The target is bacterial shikimate kinase.

Target sequence: MRIAILGNSGSGKSTLAQWLASTAGAALLDLDTVAWEPGKIAVPRSPEAAAEEVGDFCSRHKKWVVEGCYAGLVSITFARDPLLVFLNPGEEQCVANCQSRPWEPHKYSSQTEQDERLAFLLSWVRQYYSRQGDMSLDGHRECFATYAGQKVEVTAKPRLDPPAPEVLAWLR

Starting minibinder sequence: ETKLSEMSDKEIEDVIYGVMNANEDAYYKVAEMSIGDIMRLIEIAKKYKNKPGTETIYLHLYRKLFLD

In silico complex, binder last:
């Protein structure tokens, strides 16, 4: 099993990736850990260093799941012929999932501050459908269309408990 | 209750240029900015649509929202 998962924030990438990795005994790479230079604050990883890290991960493990919102980083996995899963449940579902995410309310100084940060995060999630670039619907669709291997676009939240038949088929 | 914006438009534009030119001090500054100043940065950054380095601004916004 080699699976790459692409999609918006709130699409369920992390939940699906964790479930697949745990169920199949596979290694998991969260691309959020690759996108940034380790040991520096807010410094983006160079494309060459990011590609090397993703490639090394895929070479070290027979079974793996790679997930992220970065179409460019996901595409690095394509040389390993993964199943590409594009989670695209739509704007309303991604927004709803982000609203229900477990937050740590003790991190915020007031309910008003928490509400403002959430509203801002939801605006970012909604802009995925009209924005351009690596972290956008158009960018993800282009990445998905370009991949010549096995791929699936998922337009409804995949059931994991119990797992839907299509999800079970991905475990191979 | 929103914290008042503490940066001028010029200061925010300097941060935008720094990010677009891979200035690490500018990256650190974005990480420290208040939500109010970040909202203003997003609006001001629209002036730089399609300029080289604009995608790095979006990468830092994502980090601010989901990883910080």
């Amino acid at each position: 099993m080699r699976i790459a998962i692409l999609g918006n924030s709130g699409s369920g990438k992390s939940t699906l990736a964790q479930w697949l990795a745990s169920t199949a005994g596979a290694a998991l790479l969260d691309l959020d850990t690759v996108a940034w230079e380790p040991g520096k604050i807010a410094v983006p990883r160079s494309p060459e260093a990011a590609a090397e890290e993703v490639g090394d991960f895929c070479s070290r493990h027979k079974k793996w799941v790679v997930e992220g919102c970065y179409a460019g980083l996901v595409s690095i996995t394509f040389a390993r012929d993964p199943l590409l899963v594009f989670l695209n449940p739509g704007e309303e579902q991604c927004v709803a999932n982000c609203q229900s995410r477990p937050w740590e309310p003790h991190k915020y100084s007031s309910q008003t501050e928490q509400d403002e940060r959430l509203a801002f995060l939801l605006s970012w999630v909604r802009q995925y459908y009209s924005r351009q670039g690596d972290m956008s619907l158009d960018g993800h669709r282009e990445c998905f269309a370009t991949y010549a291997g096995q791929k699936v676009e998922v337009t409804a939240k995949p059931r994991l408990d119990p797992p839907a038949p299509e999800v079970l088929a991905w475990l191979r | 209750e929103t914290k008042l914006s503490e940066m001028s438009d010029k200061e925010i534009e300097d941060v935008i240029y720094g990010v677009m030119n891979a200035n690490e001090d500018a990256y650190y500054k974005v990480a420290e900015m208040s939500i109010g100043d970040i909202m203003r940065l997003i609006e001001i950054a629209k002036k730089y649509k399609n300029k080289p380095g604009t995608e790095t601004i979006y990468l830092h916004l994502y980090r601010k929202l989901f990883l910080d």

Every complex here is a computed model, and every binding outcome is predicted from it rather than measured.

## Step 1: E1M/I35P

Binder E1, in a loop, has no steady target contact, while I35 in helix 3 rests against target R117 and F120. The variant is predicted to reduce affinity sharply. It yields no reliable bound structure. Proline may disturb the helix, though the swaps are not tested separately.

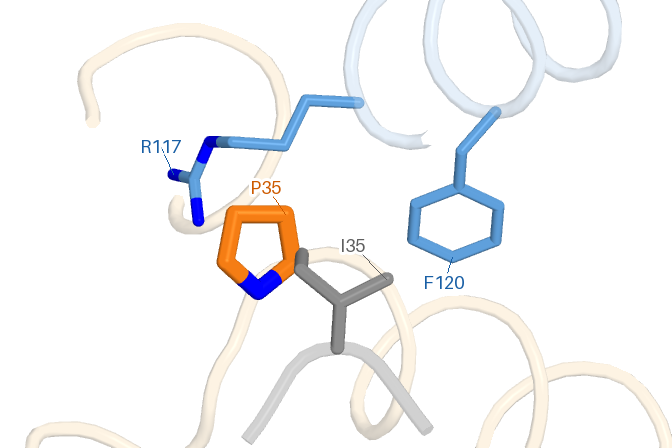
I35P overlaid on the earlier pose, with the old side chain gray, the new one orange, and target R117 and F120 blue. Only one of the repeated predictions is pictured each time, with dashes for its possible hydrogen bonds; the text goes by what most predictions agree on, which may be fewer bonds.

## Step 2: I38H/R63I

Binder I38 in helix 3 touches target F120, and R63 in helix 4 lies against target W36 and A42. In the model, this pair seems to hurt binding badly. The binder cannot be placed with confidence. Histidine may be too polar beside F120, or isoleucine may lack arginine's reach.

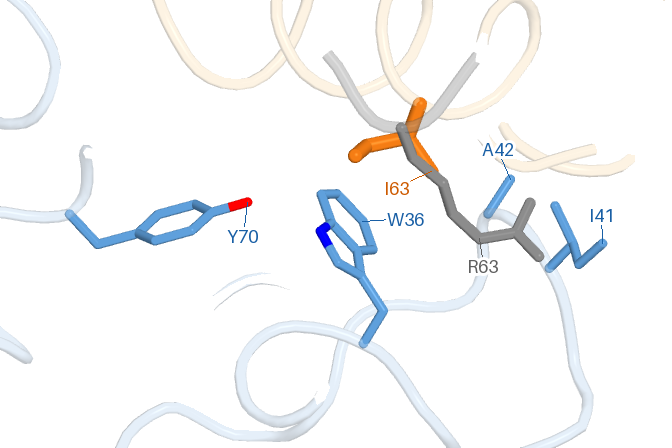
R63I with target W36, I41, A42 and Y70.

## Step 3: Y62M/F66M

Both swaps fall in binder helix 4. Y62 hydrogen-bonds to target D32 and contacts C69, Y70, W124 and M135, while F66 meets target S9, L121 and W124. The variant is expected to leave the binder far less able to bind. No dependable pose emerges. Flexible methionines probably replace flat rings poorly around W124.

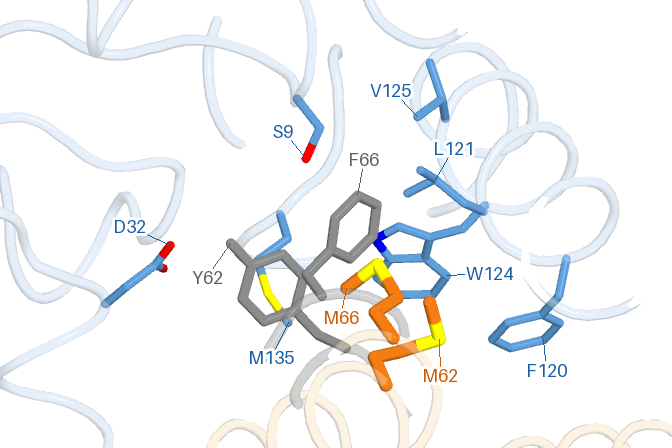
Y62M/F66M among target residues including S9, D32, L121 and W124.

## Step 4: E24R/I35D

Binder E24 in helix 2 forms a salt bridge with target K40 and touches V43; I35 contacts target R117 and F120. The computed effect is a large loss of affinity. The binding geometry is uncertain. Arginine could repel K40, and aspartate puts charge into a nonpolar contact.

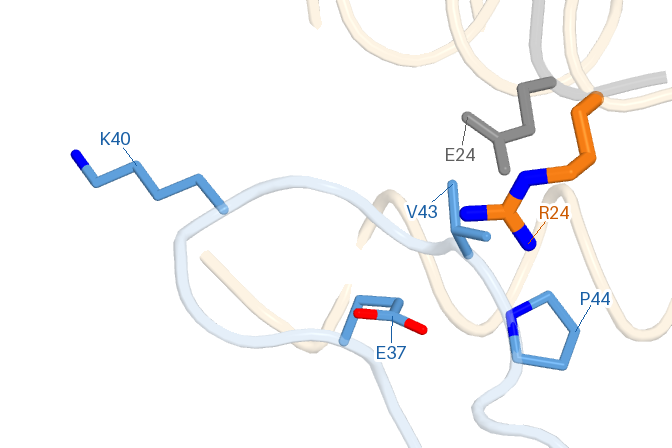
E24R with target E37, K40, V43 and P44.

## Step 5: E24Q/F66W

Binder E24 pairs with target K40, and F66 sits against target S9, L121 and W124. These swaps seem to do serious harm to predicted binding. The model settles on no trustworthy arrangement. Glutamine cannot form the salt bridge and tryptophan may be too bulky, so either could be responsible.

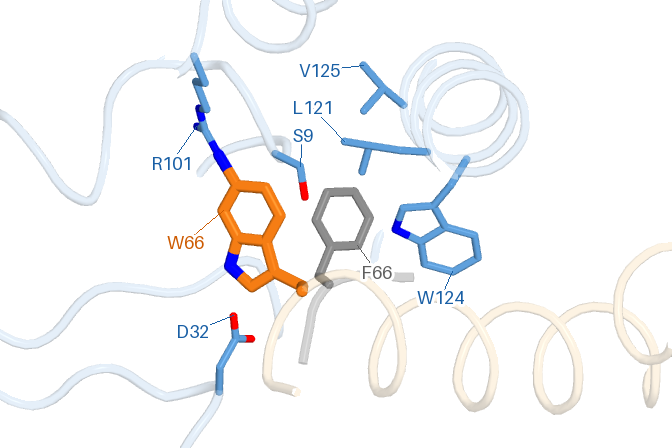
F66W among target residues including S9, L121 and W124.

## Step 6: R63M/L65F

In binder helix 4, R63 touches target W36 and A42, and L65 nestles among target F120, L121 and W124. The resulting binder is predicted to be much less able to bind. Its placement is unreliable. Phenylalanine may crowd the leucine's site, or losing arginine's charge may matter.

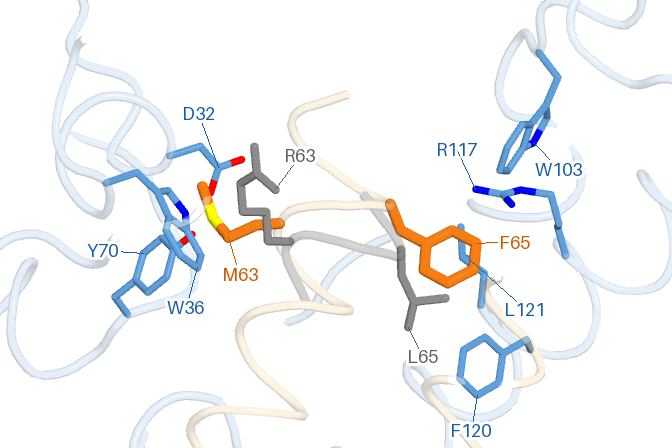
R63M/L65F overlaid on the earlier pose, near target W36, R117, F120 and L121.

## Step 7: I35N/I42L

Both isoleucines, in binder helix 3, contact target F120, and I35 also reaches R117. This is modelled as a strongly affinity-reducing change. No convincing complex results. The polar asparagine looks the likelier cause, but the conservative I42L cannot be cleared.

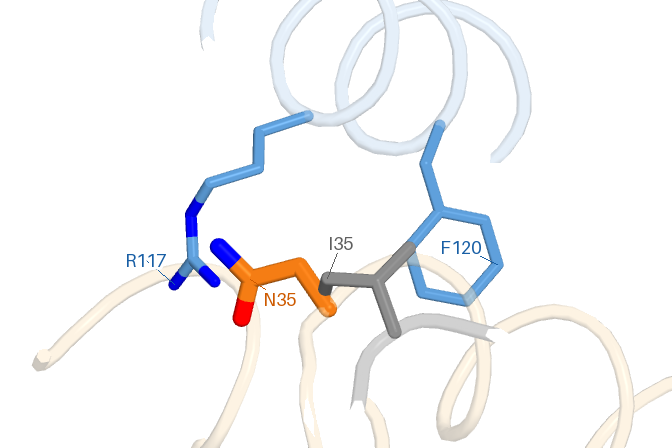
I35N overlaid on the earlier pose, beside target R117 and F120.

## Step 8: Y62E/R63N

Binder Y62 sits among target D32, C69, Y70, W124 and M135, while R63 leans on target W36 and A42. Predicted binding seems to suffer greatly. No pose is firm enough to give contacts. Glutamate removes a ring and may repel D32, and asparagine may fall short of W36.

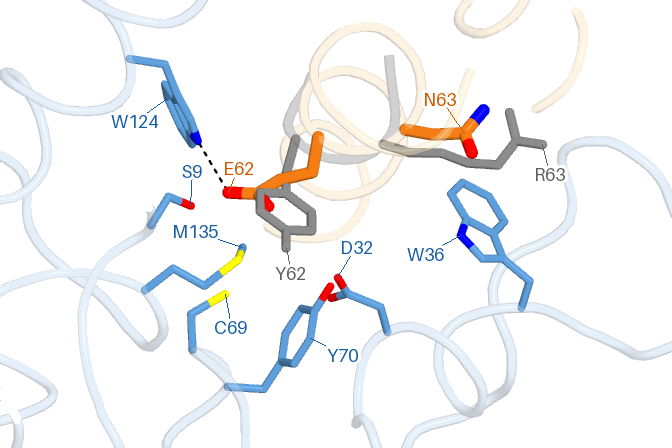
Y62E/R63N among target residues including D32, W36, Y70 and W124.

## Step 9: Y27N/M39E

Binder Y27 in helix 2 covers target A42, V43 and P44, and M39 in helix 3 touches target F120. The variant is expected to leave the binder far better able to bind. It replaces the starting sequence as the best design so far, and both swaps carry forward.

N27 only grazes A42 and P44, while E39 still contacts F120. Binder E24 now lies against target K40, and the backbone of binder K64 hydrogen-bonds to target R117. Binder E24, H60 and L67 lose contact with target V43, P44 and W36, respectively. The binder may be settling into a better fit, but neither swap can be credited alone.

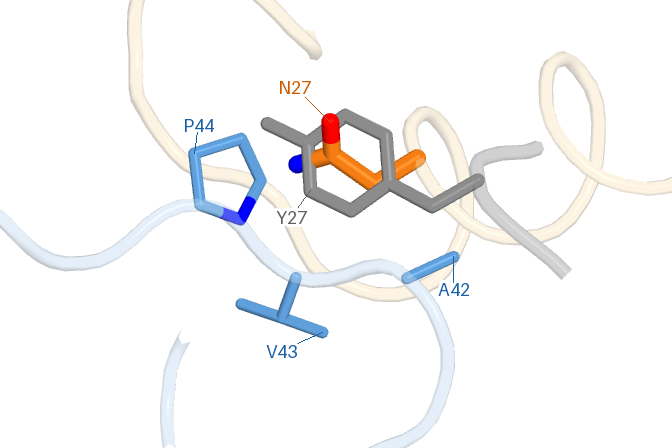
Y27N with target A42, V43 and P44.

## Step 10: A22G/T56I

Binder A22, in a loop, makes no lasting target contact, and T56 in helix 4 just brushes target P44. The pair is predicted to enhance affinity, and both swaps join the best design so far. G22 still has no steady contact, but I56 sits against P44, and binder E24 regains target V43. Isoleucine plausibly suits the nonpolar proline ring, although glycine could contribute through the loop.

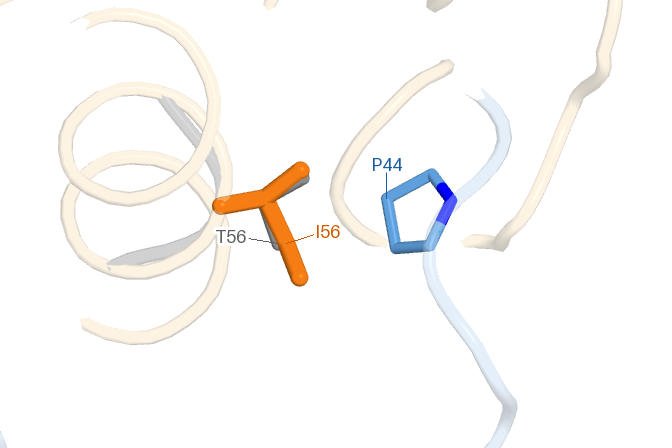
T56I beside target P44.

## Step 11: N27M/Y58H

Binder N27 now rests on target P44, and Y58 in helix 4 contacts target W124 and R131. The swaps seem to matter little for modelled binding and are not kept. M27 adds target V43, while H58 retains both of tyrosine's partners. A smaller ring may suffice at 58, unless the two effects cancel.

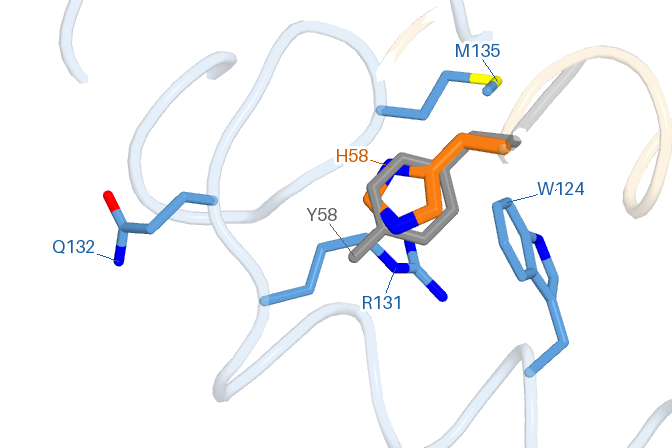
Y58H with target W124, R131, Q132 and M135.

## Step 12: N27Y/Y62H

Binder N27 touches target P44, and Y62 hydrogen-bonds to target D32 from its pocket beside W124. The binder is predicted to be about as able to bind as before, so neither swap is retained.

Y27 contacts target V43 and P44. H62 loses D32 but hydrogen-bonds to target Y70 and keeps C69, W124 and M135. Binder H60 trades packing against target A42 for a hydrogen bond to its backbone and contact with P44. A ring with a polar group may be what position 62 needs, though Y27 could mask a cost.

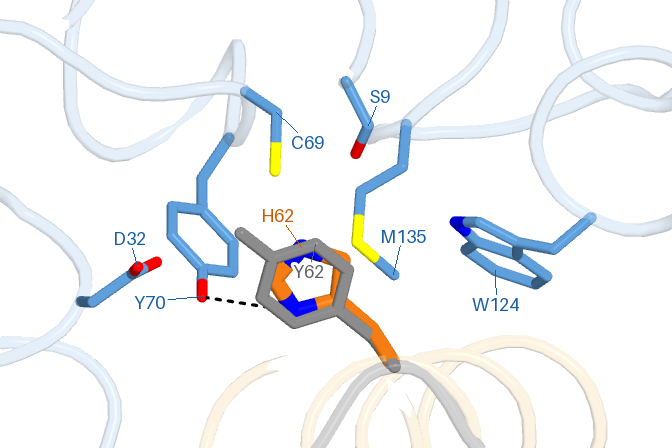
Y62H among target residues including D32, C69, Y70 and W124.

## Step 13: N27Y/L65I

Binder N27 contacts target P44, and L65 meets target F120, L121 and W124. The computed change is affinity-reducing, and the variant is set aside. Y27 again adds target V43. I65 keeps leucine's partners, and its backbone hydrogen-bonds to target R117, so the contacts do not explain the loss. Since N27Y also appears in the neutral step 12, suspicion falls on isoleucine, whose branching suits helices less well.

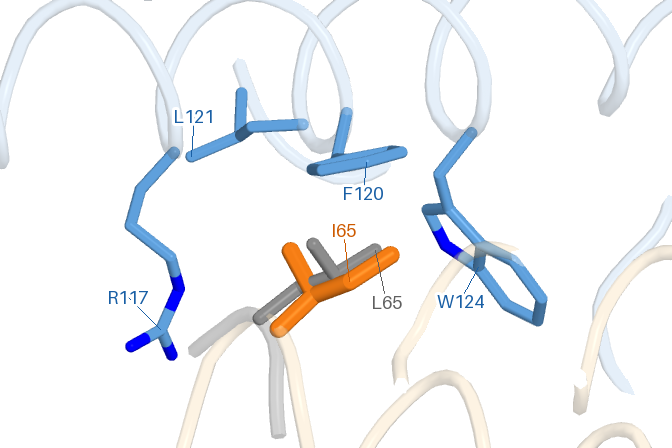
L65I with target R117, F120, L121 and W124.

## Step 14: I56T/L65A

Binder I56 lies on target P44, and L65 on target F120, L121 and W124. This combination seems to hurt predicted binding severely and is dropped. T56 only skims P44, and A65 no longer reaches W124. Binder L61 picks up F120, but E39 loses it, and binder H60 loses target W36. Thinner hydrophobic packing at both swapped sites is the likely cause.

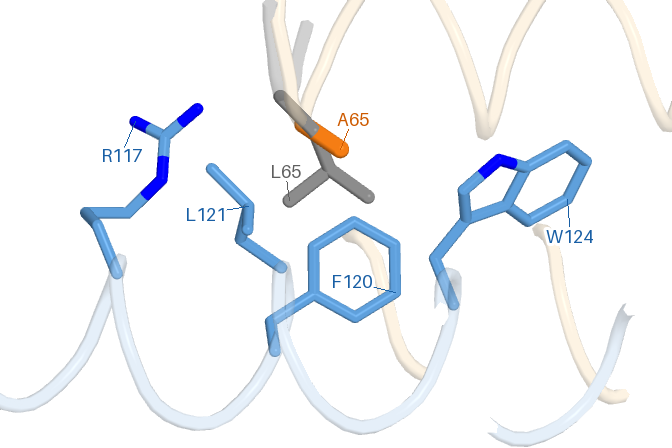
L65A with target R117, F120, L121 and W124.

## Step 15: E24M/I35A

Binder E24 forms the salt bridge to target K40 and touches V43, while I35 meets target R117 and F120. The variant is expected to be far less able to bind. No credible pose is found. Methionine gives up the charge pair, and alanine may be too small to cover F120.

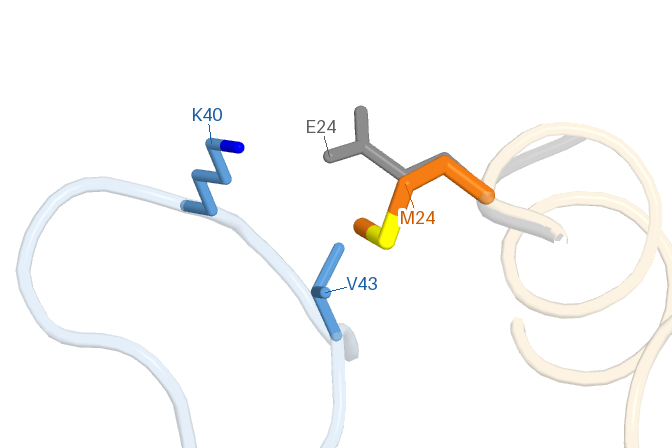
E24M overlaid on the earlier pose, beside target K40 and V43.

## Step 16: I35T/F66L

Binder I35 contacts target R117 and F120, and F66 contacts target S9, L121 and W124. The prediction is a steep drop in affinity. The bound arrangement is left uncertain. Both swaps shrink nonpolar side chains, probably loosening the fit against the target helix bearing F120 and W124.

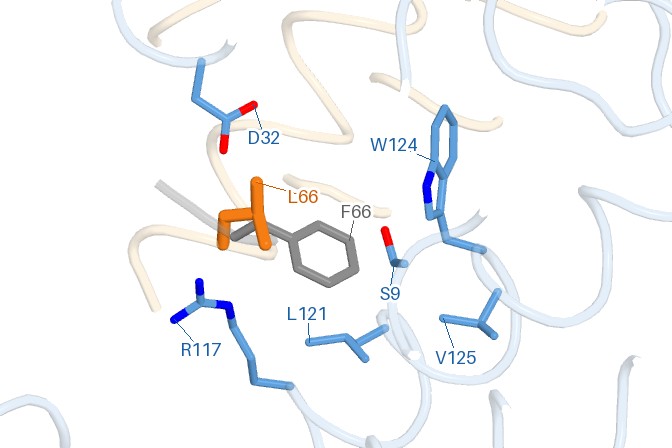
F66L overlaid on the earlier pose, near target S9, L121 and W124.

## The best design

The best design overall comes from step 10. It carries A22G/Y27N/M39E/T56I, has a confidently modelled interface, and is predicted to bind far better than the start.

Final sequence: ETKLSEMSDKEIEDVIYGVMNGNEDANYKVAEMSIGDIERLIEIAKKYKNKPGTEIIYLHLYRKLFLD

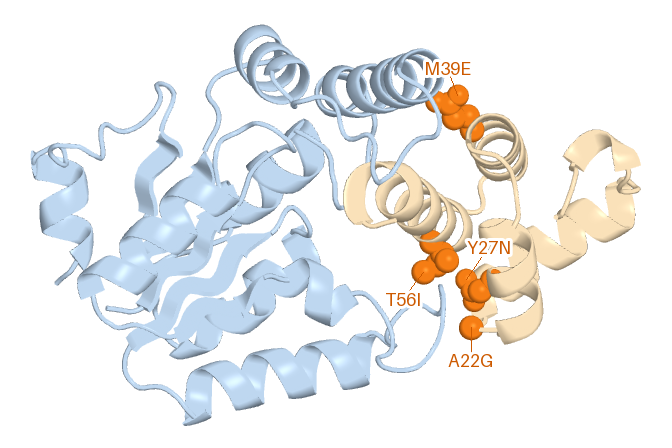
The final complex, with the target pale blue, the binder pale orange, and side chains that differ from the start as orange spheres.

## What this target wants

The predictions favor an interface carried by binder helix 4. Position 62 suits a hydrogen-bonding ring, tyrosine or possibly histidine, near target D32 and Y70. Binder L65 and F66 supply nonpolar bulk against target L121 and W124, with binder Y58 and L61 also on W124. Binder L59, H60 and R63 surround target W36, and isoleucine at 56 appears to suit target P44.

On the flanks, the models favor hydrophobic I35 against target R117 and F120, and acidic E24 opposite target K40. Binder N27 and E39 are favored as a pair, though position 27 seems tolerant of larger residues.

The predictions argue against proline, small or polar residues at binder position 35, removing the negative charge at 24, losing the ring at 62, replacing R63, and reshaping L65 or F66. Each warning rests on paired swaps, so the share owed to any single position remains an inference.